Designing a minibinder against an actinomycete MerR-family regulator

A phenylalanine on one of the target's helices is the landmark of this site, with serines, a tyrosine and several charged side chains around it. The target is a MerR-family DNA-binding transcriptional regulator from Actinomycetes, and the binder is a 76-residue miniprotein. Nothing here has been assayed: the structures and all effects on binding are a model's predictions.

Target sequence: MRIGELSRASGVSNRSLRYYESQGLIRSTRSTGGWRDFDPSMIERVVMIQHLLAAGLSSFTISELLPCLDAAPEERTGVMEAVLEQEVHRLEAKRRDIDRELDVLQTLRRDLGESPRADLRESRNSTVEPTGKVDQGSWPAHPTSEER

Starting binder: SGSVTEEEAEAAMKEAREKYKNGTITYEELDEGYRKFDEYYMAQEAEDEDEDEDEDEDSEEEFERIFKEFLAIIRR

The two are predicted to dock like this:
């Protein structure tokens, strides 16, 4: 199929598809006229690439993983497992950095609120309701409720 | 006249892969650089399923900026 057909079928722009091809994530052959011709299996491949990018994997990491995913399950190697584990570790480190940044901001916000005597109850206080009686008519929240 | 082409960016990405393989840059540096280009192309998709082959002027400016940031990472 031509790149425009792949774009329509996968929901990914021609420009992004050319980028994926340049990074070795998808493959094409040259037609007699010199146009890119993609095997229909590239539709599923492009959809998978989109999901992996959305999960926060880089195109480089994806290029390392895709050959392993194309292999039979018994041919998948410890290299694939190591790449995934390294990516998980990296995401965990980023999460810790984000948590630290939030802690700094929360501390700063608290200090500013204390200076002018802000209401500290909401920033550090209990999330427990003061009285537990607001239950009727609102909250057995589950899918069998009659709200429609 | 100083616009960065996709071929120039591709060559720089290859340079980065070589530097990673020989230990000149870390996986994190390579990955951070690649993510700048990935985010650029993903932003194009999120903006309105733009399927045209033409590039927006703002897009071209941002691509050039991303390319320079990429080079700064891999060439220090």

The binder meets the target with its first two helices. Every swap is in the binder, and each design is compared with the parent sequence, meaning the best one up to that point.

The first design combines Y34->H, Y41->W and E53->R. Y34 on helix 2 rests against target Q23, S59 and F60, Y41 lies against target R15 and Y19, and loop residue E53 has no lasting contact. The design comes out far behind in the prediction. The model cannot place it reliably, and no single swap can be blamed.

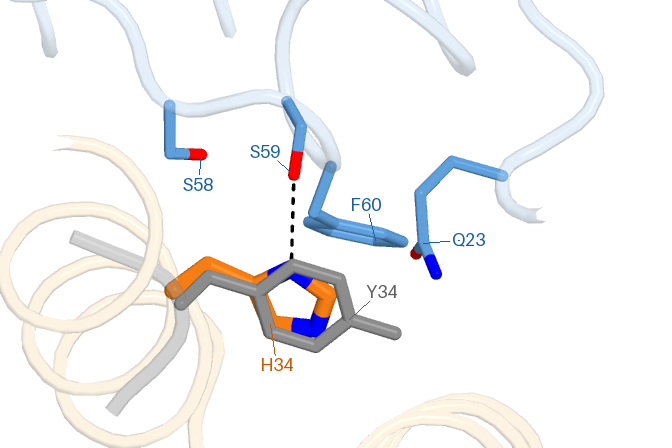
Y34->H near target Q23, S58, S59 and F60, with the old side chain in gray, the new one in orange and target residues in blue. Only one of the repeated predictions is pictured each time, with dashes for its possible hydrogen bonds; the discussion ignores those that don't recur across predictions.

Y34->F takes just the hydroxyl off the ring that meets target Q23, S59 and F60. It comes out ahead in the prediction and becomes the parent sequence. F34 touches only target F60, while binder R17 leaves that ring and hydrogen-bonds to target Q23. The hydroxyl had no hydrogen bond to the target, so a fully nonpolar ring probably suits this spot better.

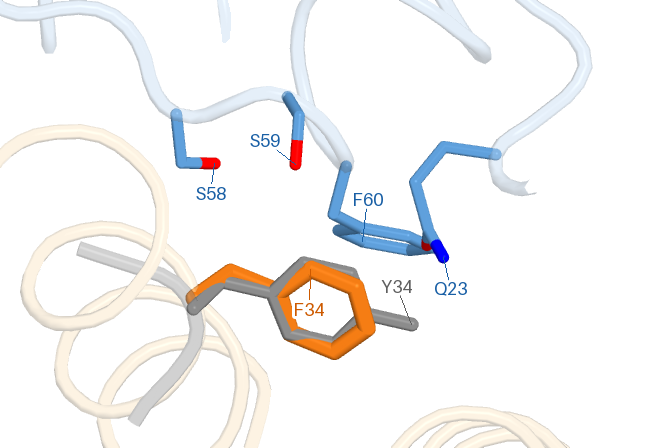
Y34->F beside target Q23, S58, S59 and F60.

Y27->H replaces a helix 2 tyrosine that leans on target F60 and hydrogen-bonds to target T61. In the prediction this design comes out ahead, and the swap is carried forward. H27 stays against F60 but bonds to target E64, and binder D31 settles against target S58. The smaller ring may fit more easily while offering a donor to the acid.

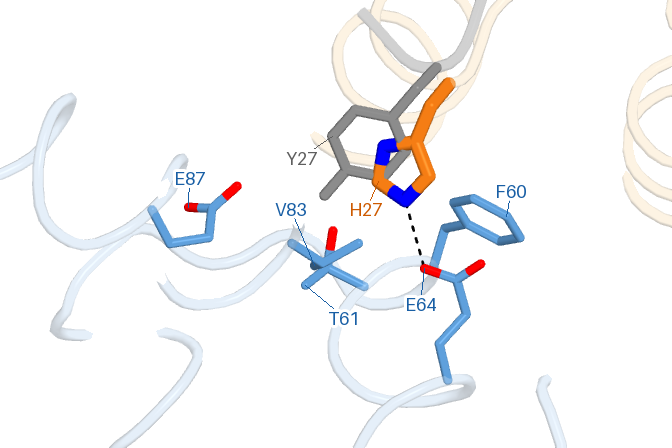
Y27->H among target F60, T61, E64, V83 and E87.

E45->T shortens a helix 2 glutamate that touches target V12 and S13 and hydrogen-bonds to S13, its backbone and S16. The design comes out level in the prediction, so the parent sequence stays. T45 only grazes S13, while the backbone of binder Y41 gains a bond to target S16. Either this compensates, or the glutamate's bonds add little.

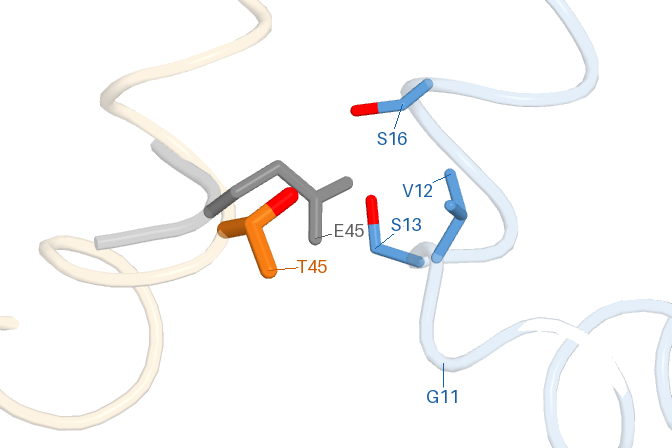
E45->T with target G11, V12, S13 and S16.

D38->R reverses a charge in the middle of helix 2. The aspartate nestles against target L53 and S59 and hydrogen-bonds to Y19, S59 and the S59 backbone. The prediction puts this design far behind, with no dependable binding geometry. A long cation probably can neither fit the space nor accept the hydrogen bonds that a short carboxylate does.

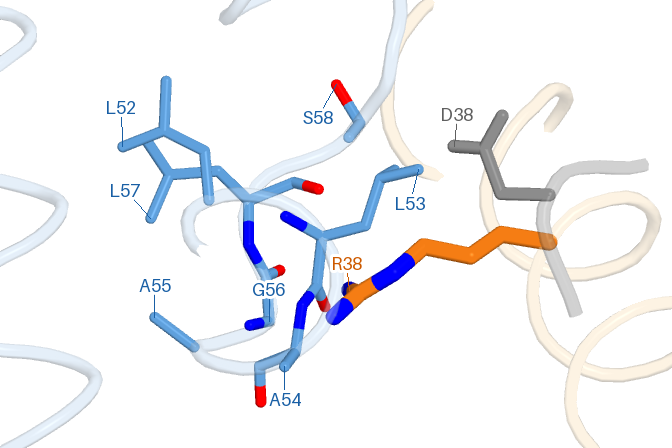
D38->R, laid onto the parent's pose, beside target L52 through S58.

E45->N puts a short amide in place of the glutamate bonded to target S13 and S16. It comes out neither ahead nor behind in the prediction and is not kept. N45 preserves those bonds and the contact with target V12, and binder Y41 picks up target S16. A negative charge seems optional here.

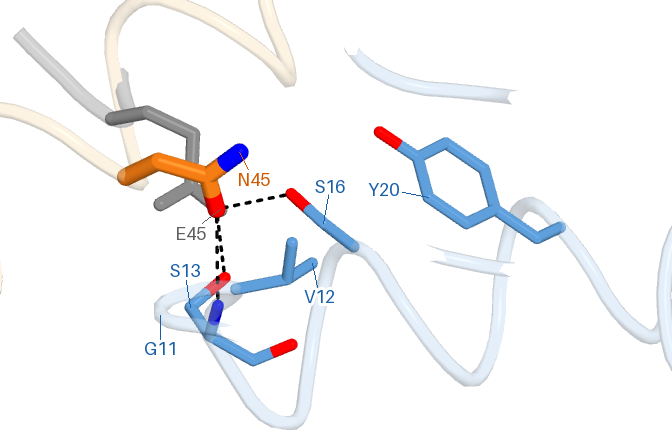
E45->N with target G11, V12, S13, S16 and Y20.

Q44->W enlarges a helix 2 residue that only brushes target R15. The design comes out behind in the prediction. The indole does lie against R15, but neighbouring binder E45 loses its hold on target S13. Bulk may disturb this end of the helix, although E45->T gave up similar bonds at no cost, so the contacts are an incomplete explanation.

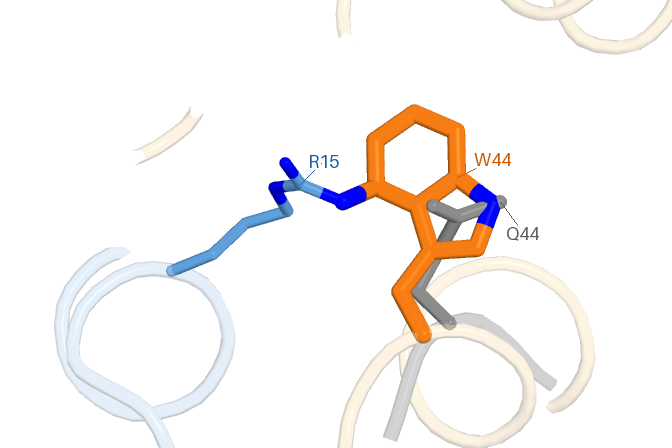
Q44->W next to target R15.

L30->F offers an aromatic ring where a helix 2 leucine presses against target F60. This one falls far behind in the prediction, and the model finds no convincing way to dock it. Binder Y20, H27 and F34 already surround F60, so another rigid ring may have no room.

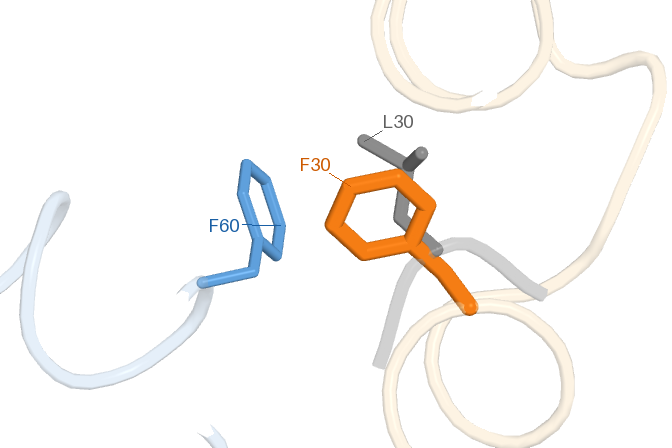
L30->F next to target F60.

M13->L, Y20->Q and E45->Y come together. On helix 1, M13 touches target Y19 and Y20 touches target F60, while E45 bonds to target S13 and S16. The trio comes out far behind in the prediction. L13 meets target Q23 instead, Q20 still reaches F60, and Y45 merely skims target G11 and Q50. Poorer cover of the target's aromatic rings could be responsible, as could the bulk at 45.

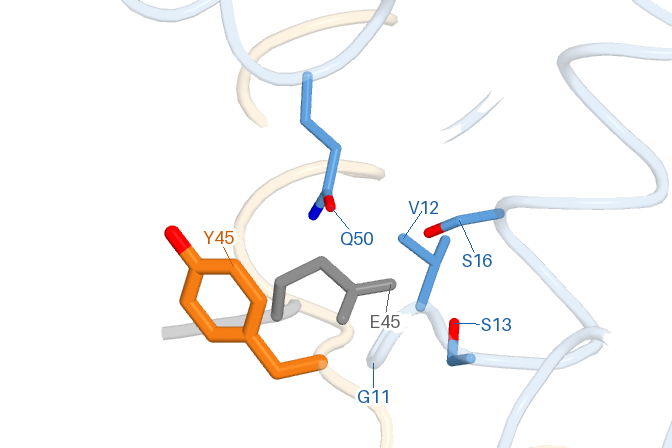
E45->Y with target G11, V12, S13, S16 and Q50.

R17->G removes a helix 1 side chain that hydrogen-bonds to target Q23, its backbone and S63. In the prediction the design lands behind the parent sequence. Glycine makes no persistent contact, and its flexibility may also loosen the helix.

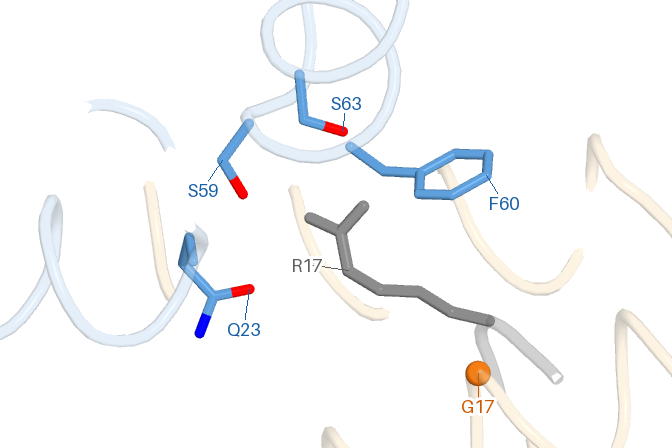
R17->G near target Q23, S59, F60 and S63.

R17->L exchanges the same arginine, with its bonds to target Q23 and S63, for a nonpolar side chain. The prediction has it about even, and R17 stays. Leucine gives up the bonds but reaches target F60. Taken with the glycine result, this suggests that the position needs a helix-friendly side chain that touches the target, through either kind of chemistry.

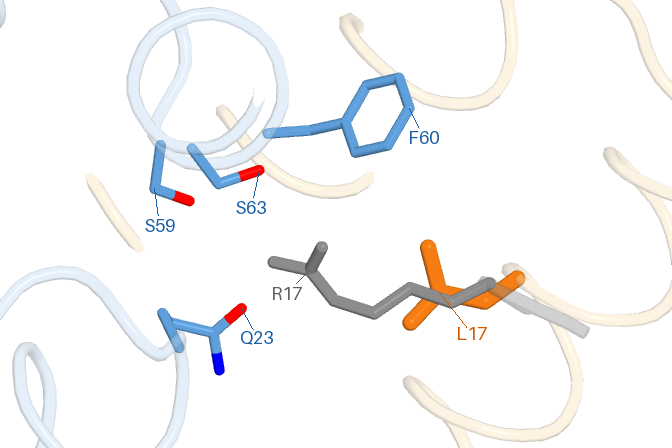
R17->L near target Q23, S59, F60 and S63.

L30->M, D31->H and E45->D all fall on helix 2. L30 touches target F60, D31 bonds to target S58 and T61 but sits near the like charge of target E87, and E45 bonds to target S13 and S16. The combination comes out ahead in the prediction, and all three swaps enter the parent sequence. M30 keeps F60, H31 lies against target S58 and R90, and D45 retains the serine bonds. Binder R35 also gains bonds to the backbone of target L53 and L57 and a contact with G56. Relief of the repulsion with E87 is a plausible reason, but none of the swaps is tested alone.

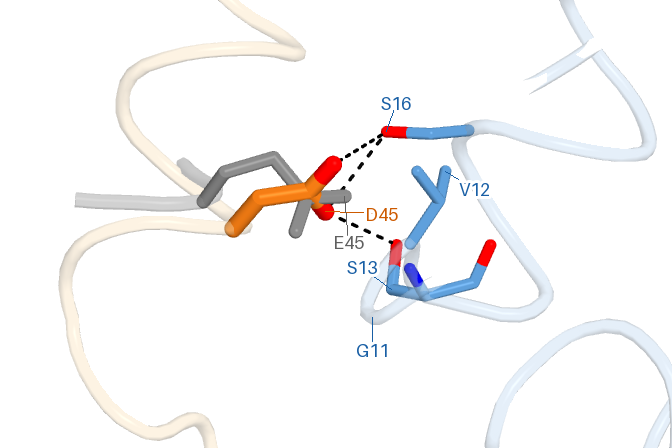
E45->D with target G11, V12, S13 and S16.

Y41->Q replaces the helix 2 ring lying against target R15 and Y19. It comes out behind in the prediction. Q41 still touches Y19 and bonds to target S16, but it leaves R15. Binder Y40 also loses its bond to R15, and binder R35 and D38 slip off target S58. The tyrosine's broad face probably steadies the helix better than a new polar bond can.

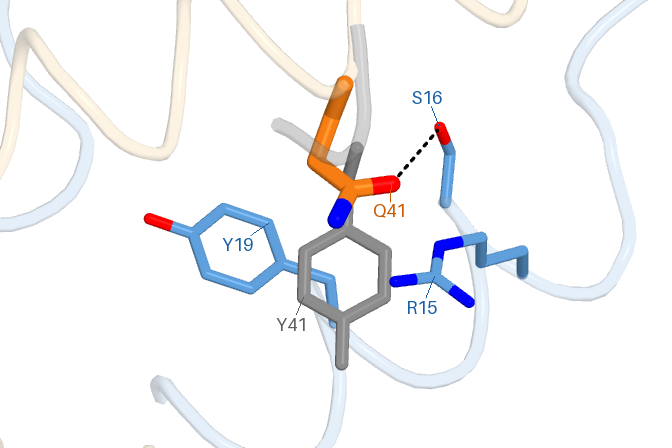
Y41->Q with target R15, S16 and Y19.

Another design joins D38->R, M42->R and E49->D. D38 bonds to target Y19 and S59, M42 a turn away touches target L53, and loop residue E49 has no regular partner. The prediction leaves it far behind, without a trustworthy placement. D38->R did as much by itself, so little can be learned about the other two swaps.

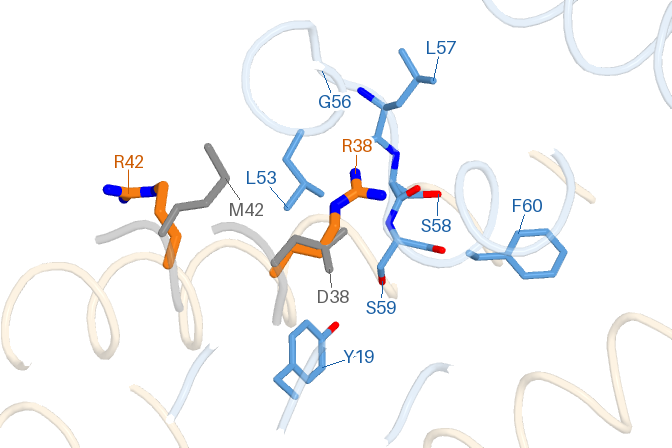
D38->R and M42->R, laid onto the parent's pose, near target Y19, L53 and G56 through F60.

H27->R, F37->M and M42->F alter three helix 2 contacts: H27 with target F60 and E64, F37 with target Y19, and M42 with target L53. Together they come out behind in the prediction. Yet R27 keeps F60, forms a salt bridge with E64 and bonds to target Q86, M37 stays on Y19, and F42 adds target A54. Binder E6 even gains a salt bridge to target R18. These richer contacts do not explain the result.

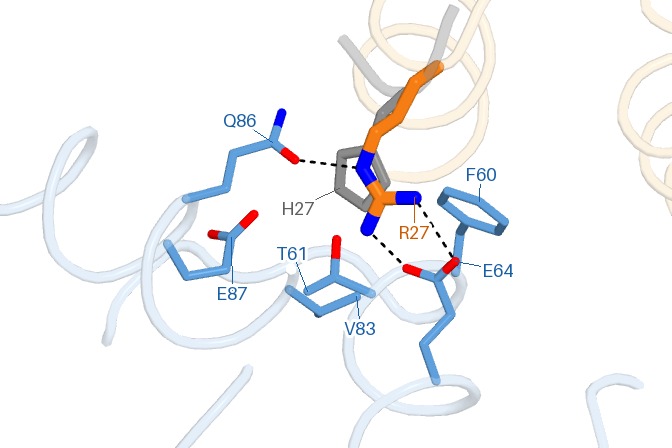
H27->R among target F60, T61, E64, V83, Q86 and E87.

E6->I and E10->D on helix 1 are combined with Y40->I on helix 2. E6 forms a salt bridge with target R15, Y40 hydrogen-bonds to the same arginine, and E10 touches target S22. This design finishes far behind in the prediction, its position on the target uncertain. Isoleucine can supply neither polar link to R15, which may be the cause, though the swaps cannot be separated.

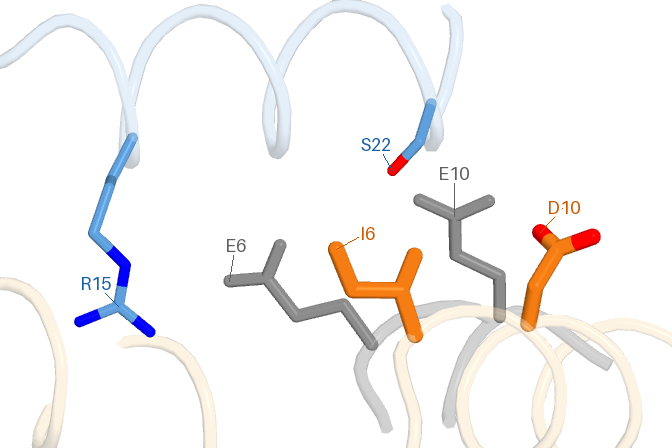
E6->I and E10->D, laid onto the parent's pose, with target R15 and S22.

R17->Q, F34->D and Q44->N change the arginine bonded to target Q23 and S63, the ring against target F60, and a glutamine now bonded to target R15. In the prediction the set comes out far behind. Q17 hardly reaches Q23, N44 loses R15, and D34 bonds to the F60 backbone instead of covering its ring. Binder H27 also lets go of target E64. A charge in the nonpolar cluster is a likely culprit, but it is not isolated.

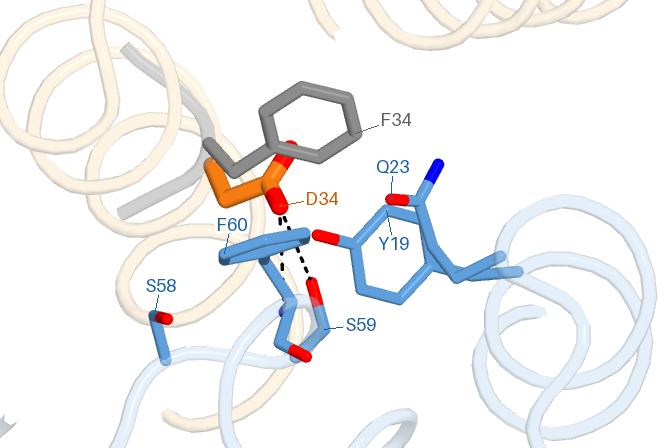
F34->D with target Y19, Q23, S58, S59 and F60.

R17->P, D38->Y and Y41->F act on the residues that hold, respectively, target Q23 and S63, target Y19 and S59, and target R15 and Y19. The result is far behind in the prediction, and no binding mode is credible. Proline may break helix 1, and tyrosine may overfill the aspartate's niche. Either could mask any effect of F41.

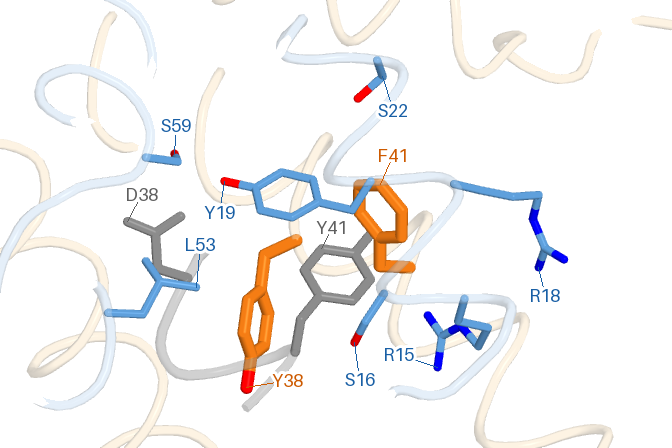
D38->Y and Y41->F, laid onto the parent's pose, near target R15, S16, R18, Y19, S22, L53 and S59.

R17->E, Y41->H and D54->Y replace the arginine bonded to target Q23 and S63, the ring on target R15 and Y19, and a loop aspartate just within reach of R15. The design comes out far behind in the prediction. H41 keeps both partners, while E17 and Y54 make no stable contact. Losing the contact at 17 probably contributes, as with glycine, but may not account for the whole drop.

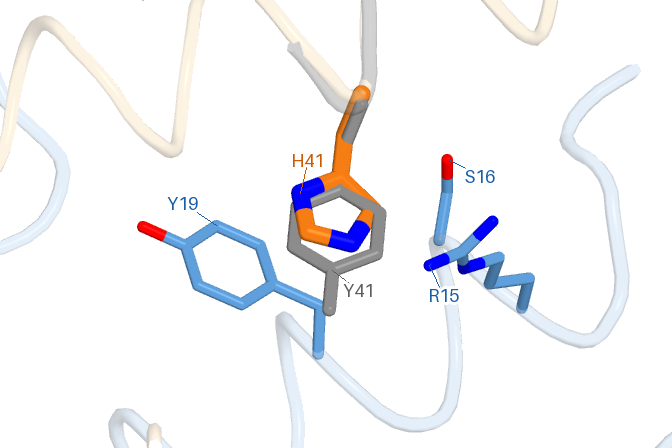
Y41->H with target R15, S16 and Y19.

The best design overall carries Y27->H, L30->M, D31->H, Y34->F and E45->D. It comes out far ahead of the starting binder in the prediction, with a confidently modelled interface.

Final binder: SGSVTEEEAEAAMKEAREKYKNGTITHEEMHEGFRKFDEYYMAQDAEDEDEDEDEDEDSEEEFERIFKEFLAIIRR

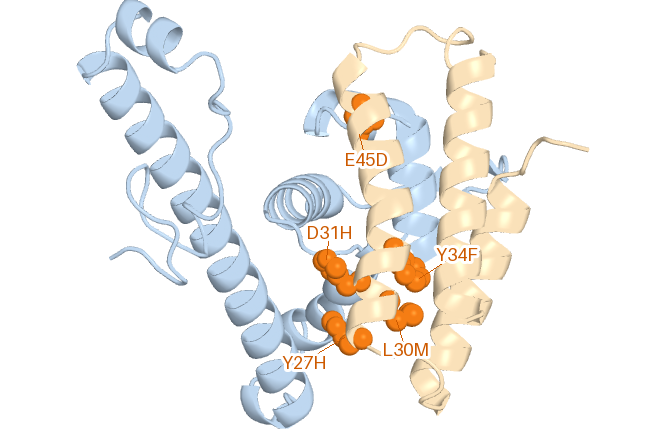
The whole final complex, with the target in pale blue, the binder in pale orange and the side chains that differ from the start as orange spheres.

The predictions favor a snug, mostly nonpolar shell around target F60, built from binder Y20, H27, M30 and F34. Phenylalanine suits 34, leucine or methionine suits 30, and histidine at 27 also reaches target E64. They favor a short acid at binder 38 for target Y19 and S59, and a tyrosine at 41 across target R15 and Y19. The best design also keeps binder R35 on the target backbone at L53 and L57, and polar partners for target R15 at binder 6, 40 and 44.

There is more freedom at binder 17, which takes arginine or leucine, and at 45, which takes several small or acidic polar residues. Avoiding an acid at binder 31, near target E87, may help, though that rests on a combined design. The predictions argue most directly against arginine at 38, phenylalanine at 30, tryptophan at 44, glutamine at 41 and glycine at 17, and extra contacts alone do not assure better predicted binding.